# A helical minibinder against nicotianamine synthase

The starting design was a 65-residue, three-helix minibinder set against nicotianamine synthase from a Bacillota bacterium.

Target sequence: MLITALTQKIEWLANQSRLFYPMVALYYKNMIKREVKLAELKPGDNVLCIGGGPCPYTAIMLHQLTGASVTVVDNNEECVQQSADLIRRMGLEDAIRIVCGEGEEMDCAGFTVIHLALQVSPKGKVLKNLLARAGNGVKILVRLPKELMNGLYCPLESCPLPCCKCIKHSFFTNVGNTALYIKGGAVW

Starting binder: MSTQEQIEEQIRRAREKMEELGIEVTEDDEEMFDLMKRMARTLSEEEKRALLNFLKNFFGRELGM

Co-folded model of the target and the binder:
């Protein structure tokens, strides 16, 4: 049973095994580079990451690749403590903030980009709530599993609103696509 | 075949199978294949076998190998 679960199990193994750490690191780096291009992330962006877990690889990589400020929200207090401790040890606390809370209840004011992790569920409801509360022009990135995306398809009918763009990820990832939604964007 | 050679053979077969199935082998996929081969060279024999088993299961599930 080398890999039987989603991203969380791979991340846990990367912290405990030199066999998987380089593969997990490359996996996230390449996926996040594609997301940076998709959303055209810039140093002036203020990103909210929903569902960060105990090791906020997405937040760290987004900041390192773009210079953007990142806030991570997670409802698990232990994950928040572990992530915050890691960010502080890396000297990144001025740029990356970890918050304990519910992503659906976060005040969206001031964020230019919102990023929904793969495990956020139900995605349609969360996305709809965020679009209702976010400021005009806010970009929302939604990671979708391979089961929801049949490789070549982005089933726009399964999303509450038409996505602006989609980008397909590599064969090795459990994330099939990342979809981009823009608040106040019309049909694309 | 050595365990290293078996790992590299699994990767070669996976790449060929992806092409047969019309699955694009991207630059990111090639980078991952490269990492697996390079990393495997430094692994203990036990770790090599774990990687080989992981690849066989993963490619079996994803590609029907």
């Amino acid at each position: 049973m080398l890999i039987t679960a989603l991203t969380q199990k791979i991340e846990w193994l990367a912290n405990q095994s030199r066999l998987f750490y380089p593969m997990v690191a490359l996996y996230y780096k390449n996926m996040i580079k594609r997301e940076v291009k998709l959303a055209e992330l810039k140093p002036g962006d203020n990103v909210l990451c929903i569902g960060g877990g105990p090791c906020p690889y997405t937040a760290i990589m987004l900041h390192q690749l773009t210079g953007a400020s990142v806030t991570v929200v997670d409802n698990n207090e232990e994950c928040v403590q572990q992530s915050a401790d890691l960010i502080r040890r890396m000297g990144l606390e001025d740029a990356i903030r970890i918050v304990c809370g519910e992503g659906e209840e976060m005040d969206c004011a001031g964020f230019t980009v919102i990023h929904l992790a793969l495990q956020v569920s139900p995605k349609g409801k969360v996305l709809k709530n965020l679009l209702a509360r976010a400021g005009n022009g806010v970009k929302i990135l939604v990671r979708l599993p391979k089961e929801l995306m049949n490789g070549l398809y982005c089933p726009l009918e399964s999303c509450p609103l038409p996505c602006c763009k989609c980008i397909k990820h590599s064969f090795f990832t459990n994330v099939g696509n990342t979809a981009l939604y823009i608040k106040g964007g019309a049909v694309w | 075949m050595s365990t290293q050679e078996q790992i590299e053979e699994q990767i070669r077969r996976a790449r060929e199978k992806m092409e047969e199935l019309g699955i694009e082998v991207t630059e990111d996929d090639e980078e991952m294949f490269d990492l697996m081969k390079r990393m495997a060279r430094t692994l203990s024999e036990e770790e090599k076998r774990a990687l080989l088993n992981f690849l066989k299961n993963f490619f079996g599930r994803e590609l029907g190998m």

The binder's second and third helices covered a largely hydrophobic patch on the target, formed by helical residues L19, F20, P22, M23, L26 and Y27 and loop residues F171 and F172. At the edge, binder D28 and E31 made polar contacts with target R34 and N30, respectively.

All structures and binding outcomes here were computational predictions, and none was measured. Each candidate carried mutations in the template, meaning the best binder so far, and was compared with it.

## The second helix and its neighbors

Candidate 1 combined D29L, M32F and L35Y, and the predicted call was much weaker binding than the template's. Binder D29 had hydrogen-bonded to the backbone of target F171, which a leucine side chain cannot do, while M32 and L35 had lain against target M23 and L26. No reliable pose emerged, and no single mutation could be blamed.

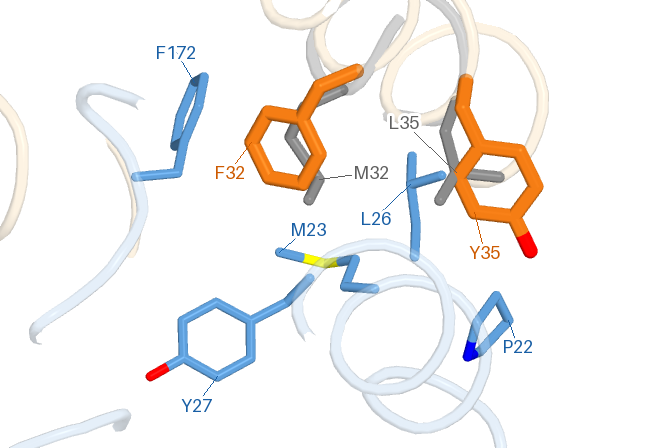
M32F and L35Y overlaid on the earlier pose near target M23, L26 and F172, with old side chains gray, new ones orange and target residues blue. These views use one predicted model apiece and draw its polar contacts as dashes; the text goes by what most predictions agree on, which may be fewer bonds.

L35Y alone, candidate 2, left a weaker binder in the prediction. The tyrosine touched target P22, M23 and L26, as leucine had, but binder M39 lost contact with P22. In this setting, the larger ring may have disturbed the neighboring packing.

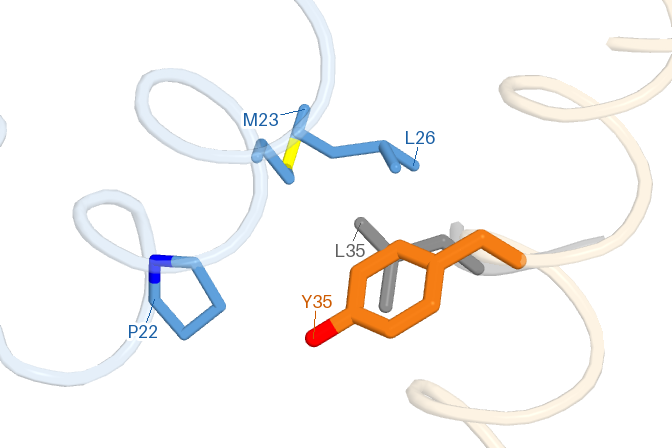
L35Y beside target P22, M23 and L26.

With L51Y, candidate 3, modelled binding deteriorated sharply. Binder L51, on the third helix, had rested against target L19, and the mutant could not be placed with confidence. Perhaps the site lacked room for an aromatic ring.

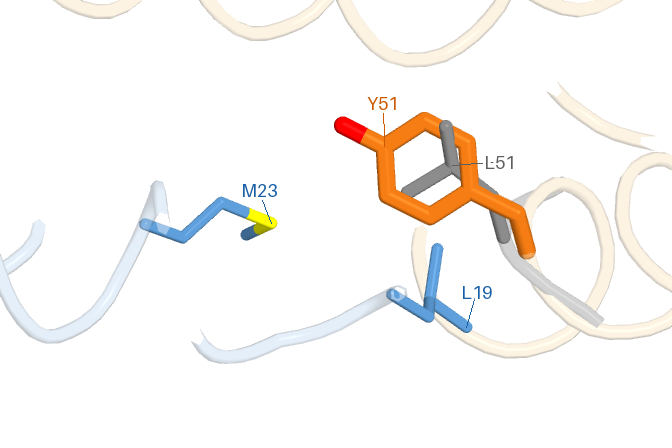
L51Y overlaid on the earlier pose near target L19 and M23.

Our model estimated that D29H, F33Y and F54S, candidate 4, greatly diminished binding. Binder D29 and F33 had met the target loop at F172, and F54 had covered target F20. Serine offers little hydrophobic surface, but with three mutations and no dependable pose, the cause remained open.

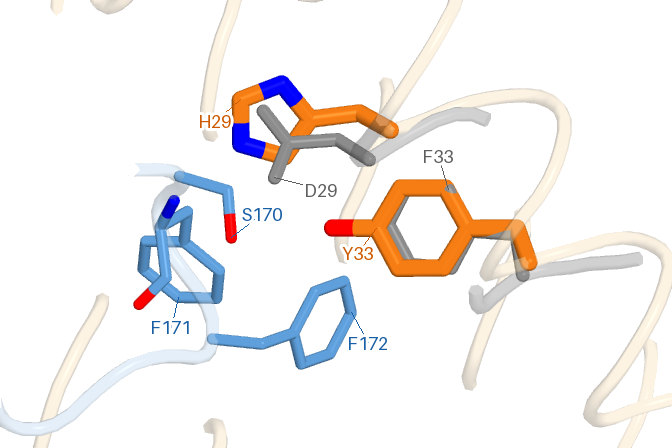
D29H and F33Y overlaid on the earlier pose near target S170, F171 and F172.

## Around target L19 and N30

For L43Y, candidate 5, the predicted call was much stronger binding. Leucine in this binder loop had simply leaned on target L19. Tyrosine kept that contact and added a hydrogen bond to the L19 backbone, suggesting that a ring tipped with a hydroxyl suited the spot. Although binder M39 lost contact with target P22, this candidate became the template.

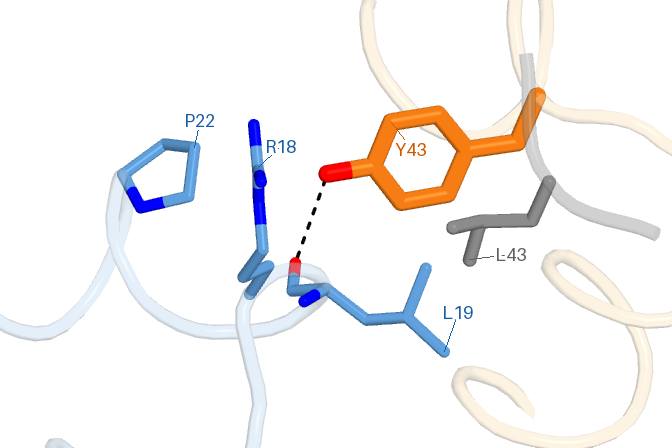
L43Y beside target R18, L19 and P22.

E31N, candidate 6, was expected to make a far weaker binder. Binder E31 had lain along target L26 and hydrogen-bonded to N30. Asparagine, shorter and uncharged, lost the bond and only grazed L26, so reach probably mattered.

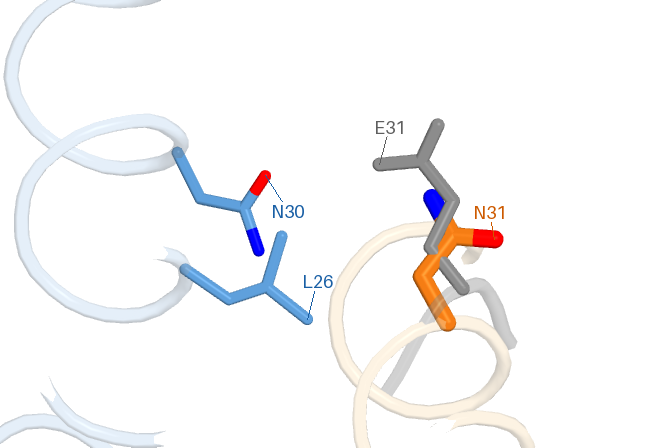
E31N beside target L26 and N30.

Under L35Y, L51Y and F58L, candidate 7, computed binding fell steeply. Binder L35 had contacted target P22, M23 and L26, L51 had only brushed F20 and M23, and F58 had met F171 and F172. There was no trustworthy new pose. Both tyrosines had fared poorly alone, so this said little about F58L.

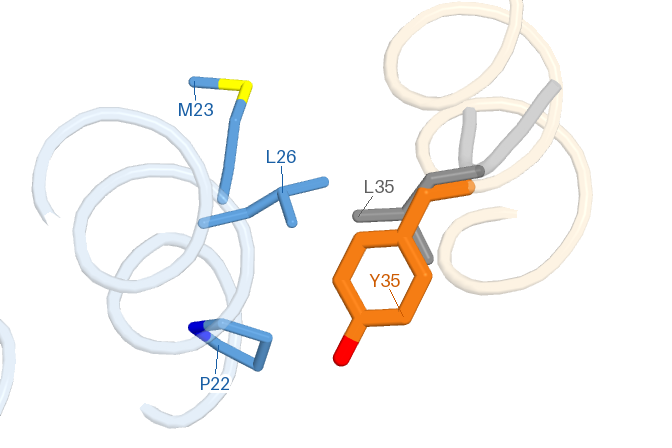
L35Y near target P22, M23 and L26.

The model estimated that F33H, Y43A and E47V, candidate 8, cut binding severely. Binder F33 had touched target F172, while Y43 and E47 had both contacted target L19. Alanine removed the ring and hydroxyl at position 43, a plausible cost, though the pose was uncertain and the mutations' effects were inseparable.

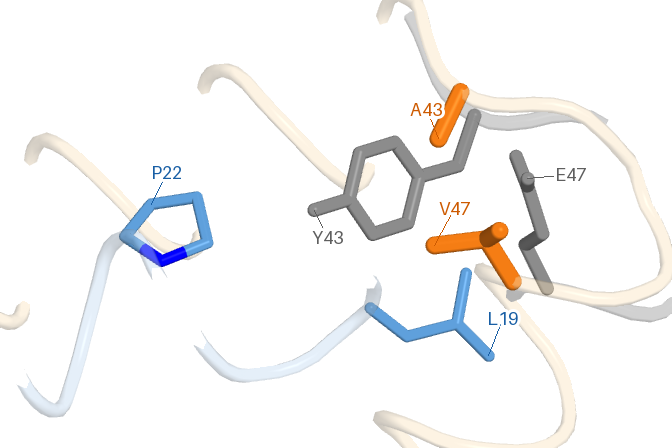
E47V and Y43A overlaid on the earlier pose near target L19 and P22.

## Between the target helix and its aromatic loop

Candidate 9 carried L35Y, M36Y and E62K, and the predicted call was improved binding. Binder M36 had touched target M23 and F172, whereas Y36 kept M23 and hydrogen-bonded to the L19 backbone. Binder Y35 retained only target P22, and K62 gave up glutamate's salt bridge with target K146 and moved from F171 to F172.

The pose shifted, bringing binder M18 to target F172, I23 to F171 and D28 to Y27, while binder D29 lost its bond to the F171 backbone. All three mutations entered the template. L35Y had been unfavorable alone, so its effect may have depended on its companions, or been outweighed by them.

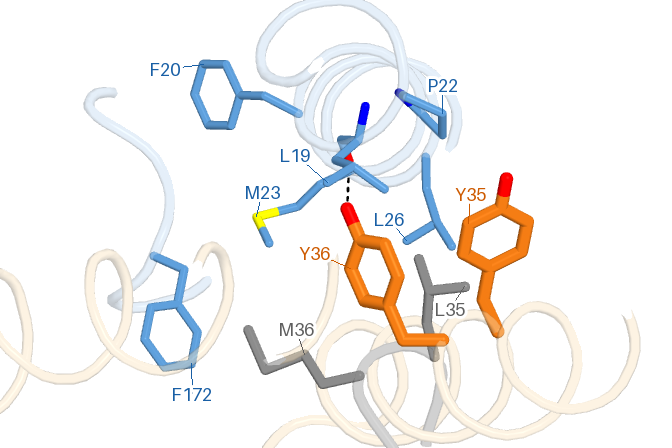
M36Y and L35Y among target L19, P22, M23, L26 and F172.

D28Y, candidate 10, left a much weaker binder by prediction. Binder D28 had formed a salt bridge with target R34 and a hydrogen bond with N30. Tyrosine lost both, although it lay against Y27, N30, R34 and S170 and hydrogen-bonded to target H169. Broader contact apparently could not replace the charge pairing and the original bond.

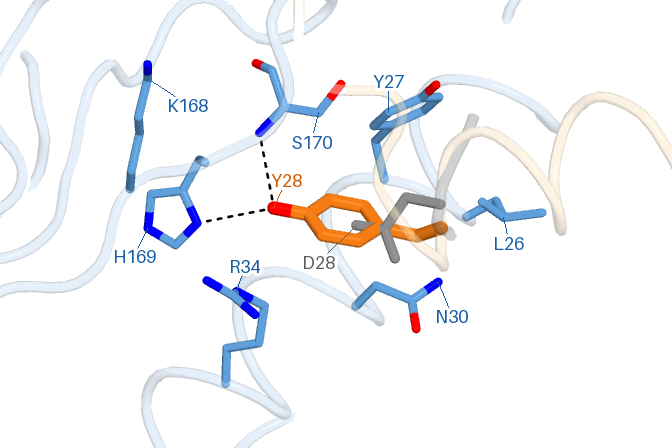
D28Y among target Y27, N30, R34, H169 and S170.

## The third helix

With L51V, candidate 11, predicted binding held roughly steady. Valine still touched target L19, and binder Y36 and A50 picked up contacts with target L19 and N15, respectively. Taken with L51Y, this suggested room for a modest aliphatic side chain. The template kept leucine.

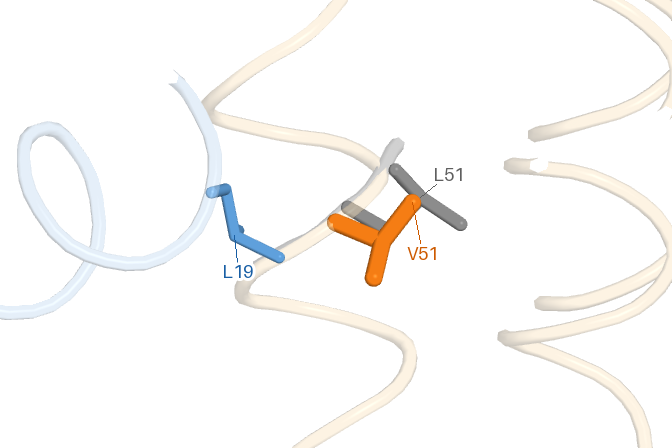
L51V beside target L19.

Our model estimated that F58Q, candidate 12, greatly reduced binding. Binder F58 had sat against target M23 and F172, bridging the helix and the loop. Glutamine gave no convincing pose, plausibly because a polar amide was a poor substitute for a ring between hydrophobic neighbors.

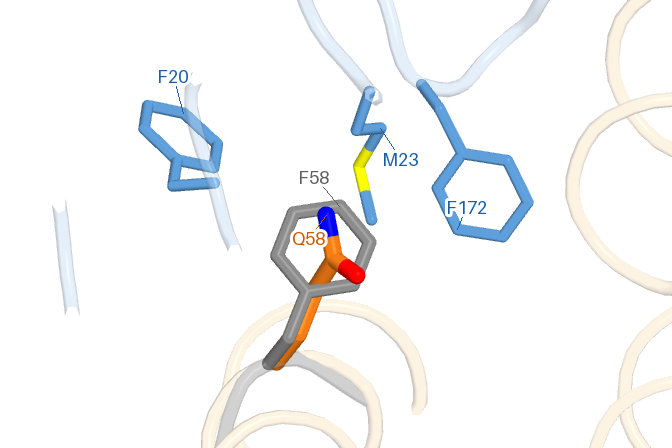
F58Q overlaid on the earlier pose near target F20, M23 and F172.

## The faces over target M23 and L26

For T3V, Y35L and K62E, candidate 13, the predicted call was far weaker binding. Binder position 3 had no consistent target contact either way. L35 regained target M23 and L26, E62 recovered its salt bridge with target K146, and the pose moved back toward the earlier arrangement. Y36 was still present, so it seemed insufficient without Y35, K62 or both, although an indirect effect of T3V could not be excluded.

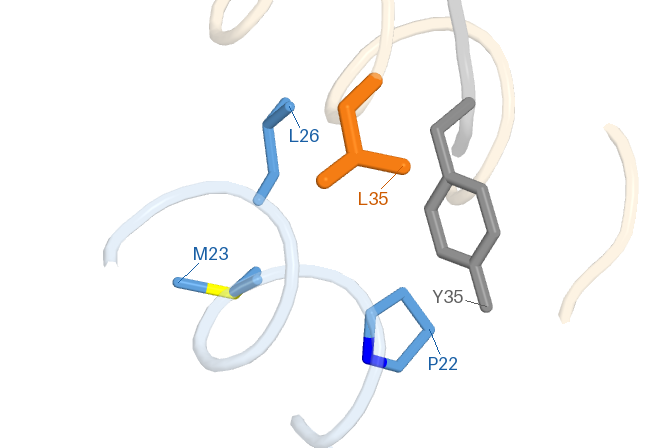
Y35L beside target P22, M23 and L26.

T26Q, M32Y and L63N, candidate 14, produced a binder predicted to be much weaker. Binder T26 had scarcely reached target S170, but M32 had contacted M23, Y27 and F172, and L63 had covered F171 and F172. The pose was unresolved. Crowding at position 32 or polarity at 63 might have contributed, but neither was tested alone.

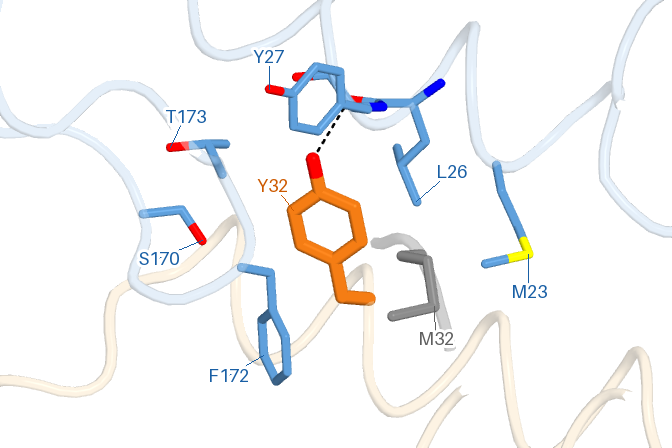
M32Y near target M23, Y27 and F172.

With Y36Q, candidate 15, modelled binding dropped sharply. Glutamine lost tyrosine's hydrogen bond to the target L19 backbone and made only glancing contact with M23 and F172. The pose shifted, and binder D28 and D29 lost their contacts with target Y27. This single mutation suggested that Y36 helped hold the template's arrangement in place.

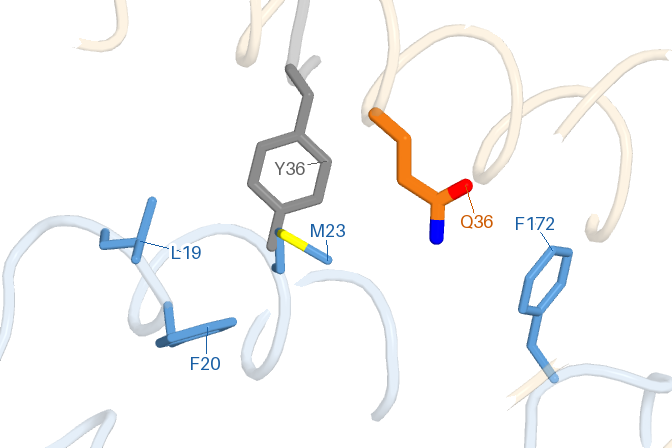
Y36Q among target L19, F20, M23 and F172.

The model estimated that E31N, tried on this template as candidate 16, diminished binding. Asparagine kept contact with target L26, and binder M32 gained it, but the hydrogen bond to target N30 disappeared again. The retained packing may explain why the penalty was milder than in candidate 6.

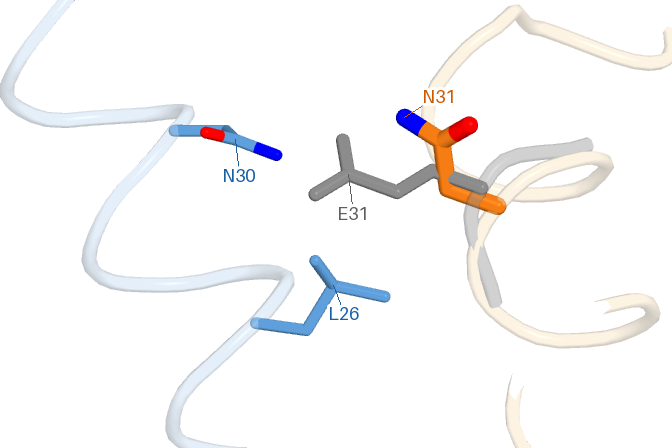
E31N next to target L26 and N30.

## The whole interface

The best design was candidate 9, carrying L35Y, M36Y, L43Y and E62K. Its interface was confidently modelled, and it was predicted to bind far better than the starting design.

Final binder: MSTQEQIEEQIRRAREKMEELGIEVTEDDEEMFDYYKRMARTYSEEEKRALLNFLKNFFGRKLGM

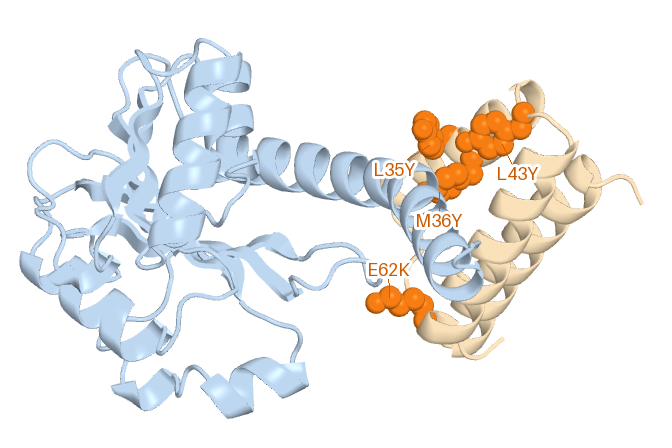
The final complex, with the target pale blue, the binder pale orange and side chains that differ from the start as orange spheres.

The predictions favored hydrophobic cover over target L19, F20, M23, F171 and F172. Binder F58 was central, and glutamine served poorly there. M32, F54, F59 and L63 supplied further cover, though none was tested individually. Near target L19, the predictions favored tyrosines at binder positions 36 and 43, with Y36 making the backbone hydrogen bond in the final pose and Y43 contributing packing. Position 51 accepted leucine or valine, while tyrosine was disfavored.

At the polar edge, the predictions favored aspartate at binder position 28, paired with target R34, and glutamate at 31, long enough to reach target N30. Y35 and K62 were supported only as part of a set with Y36. The changes to avoid were those that broke up this set, stripped hydrophobic surface from the center, or traded the edge's well-placed acidic groups for bulk or a shorter reach.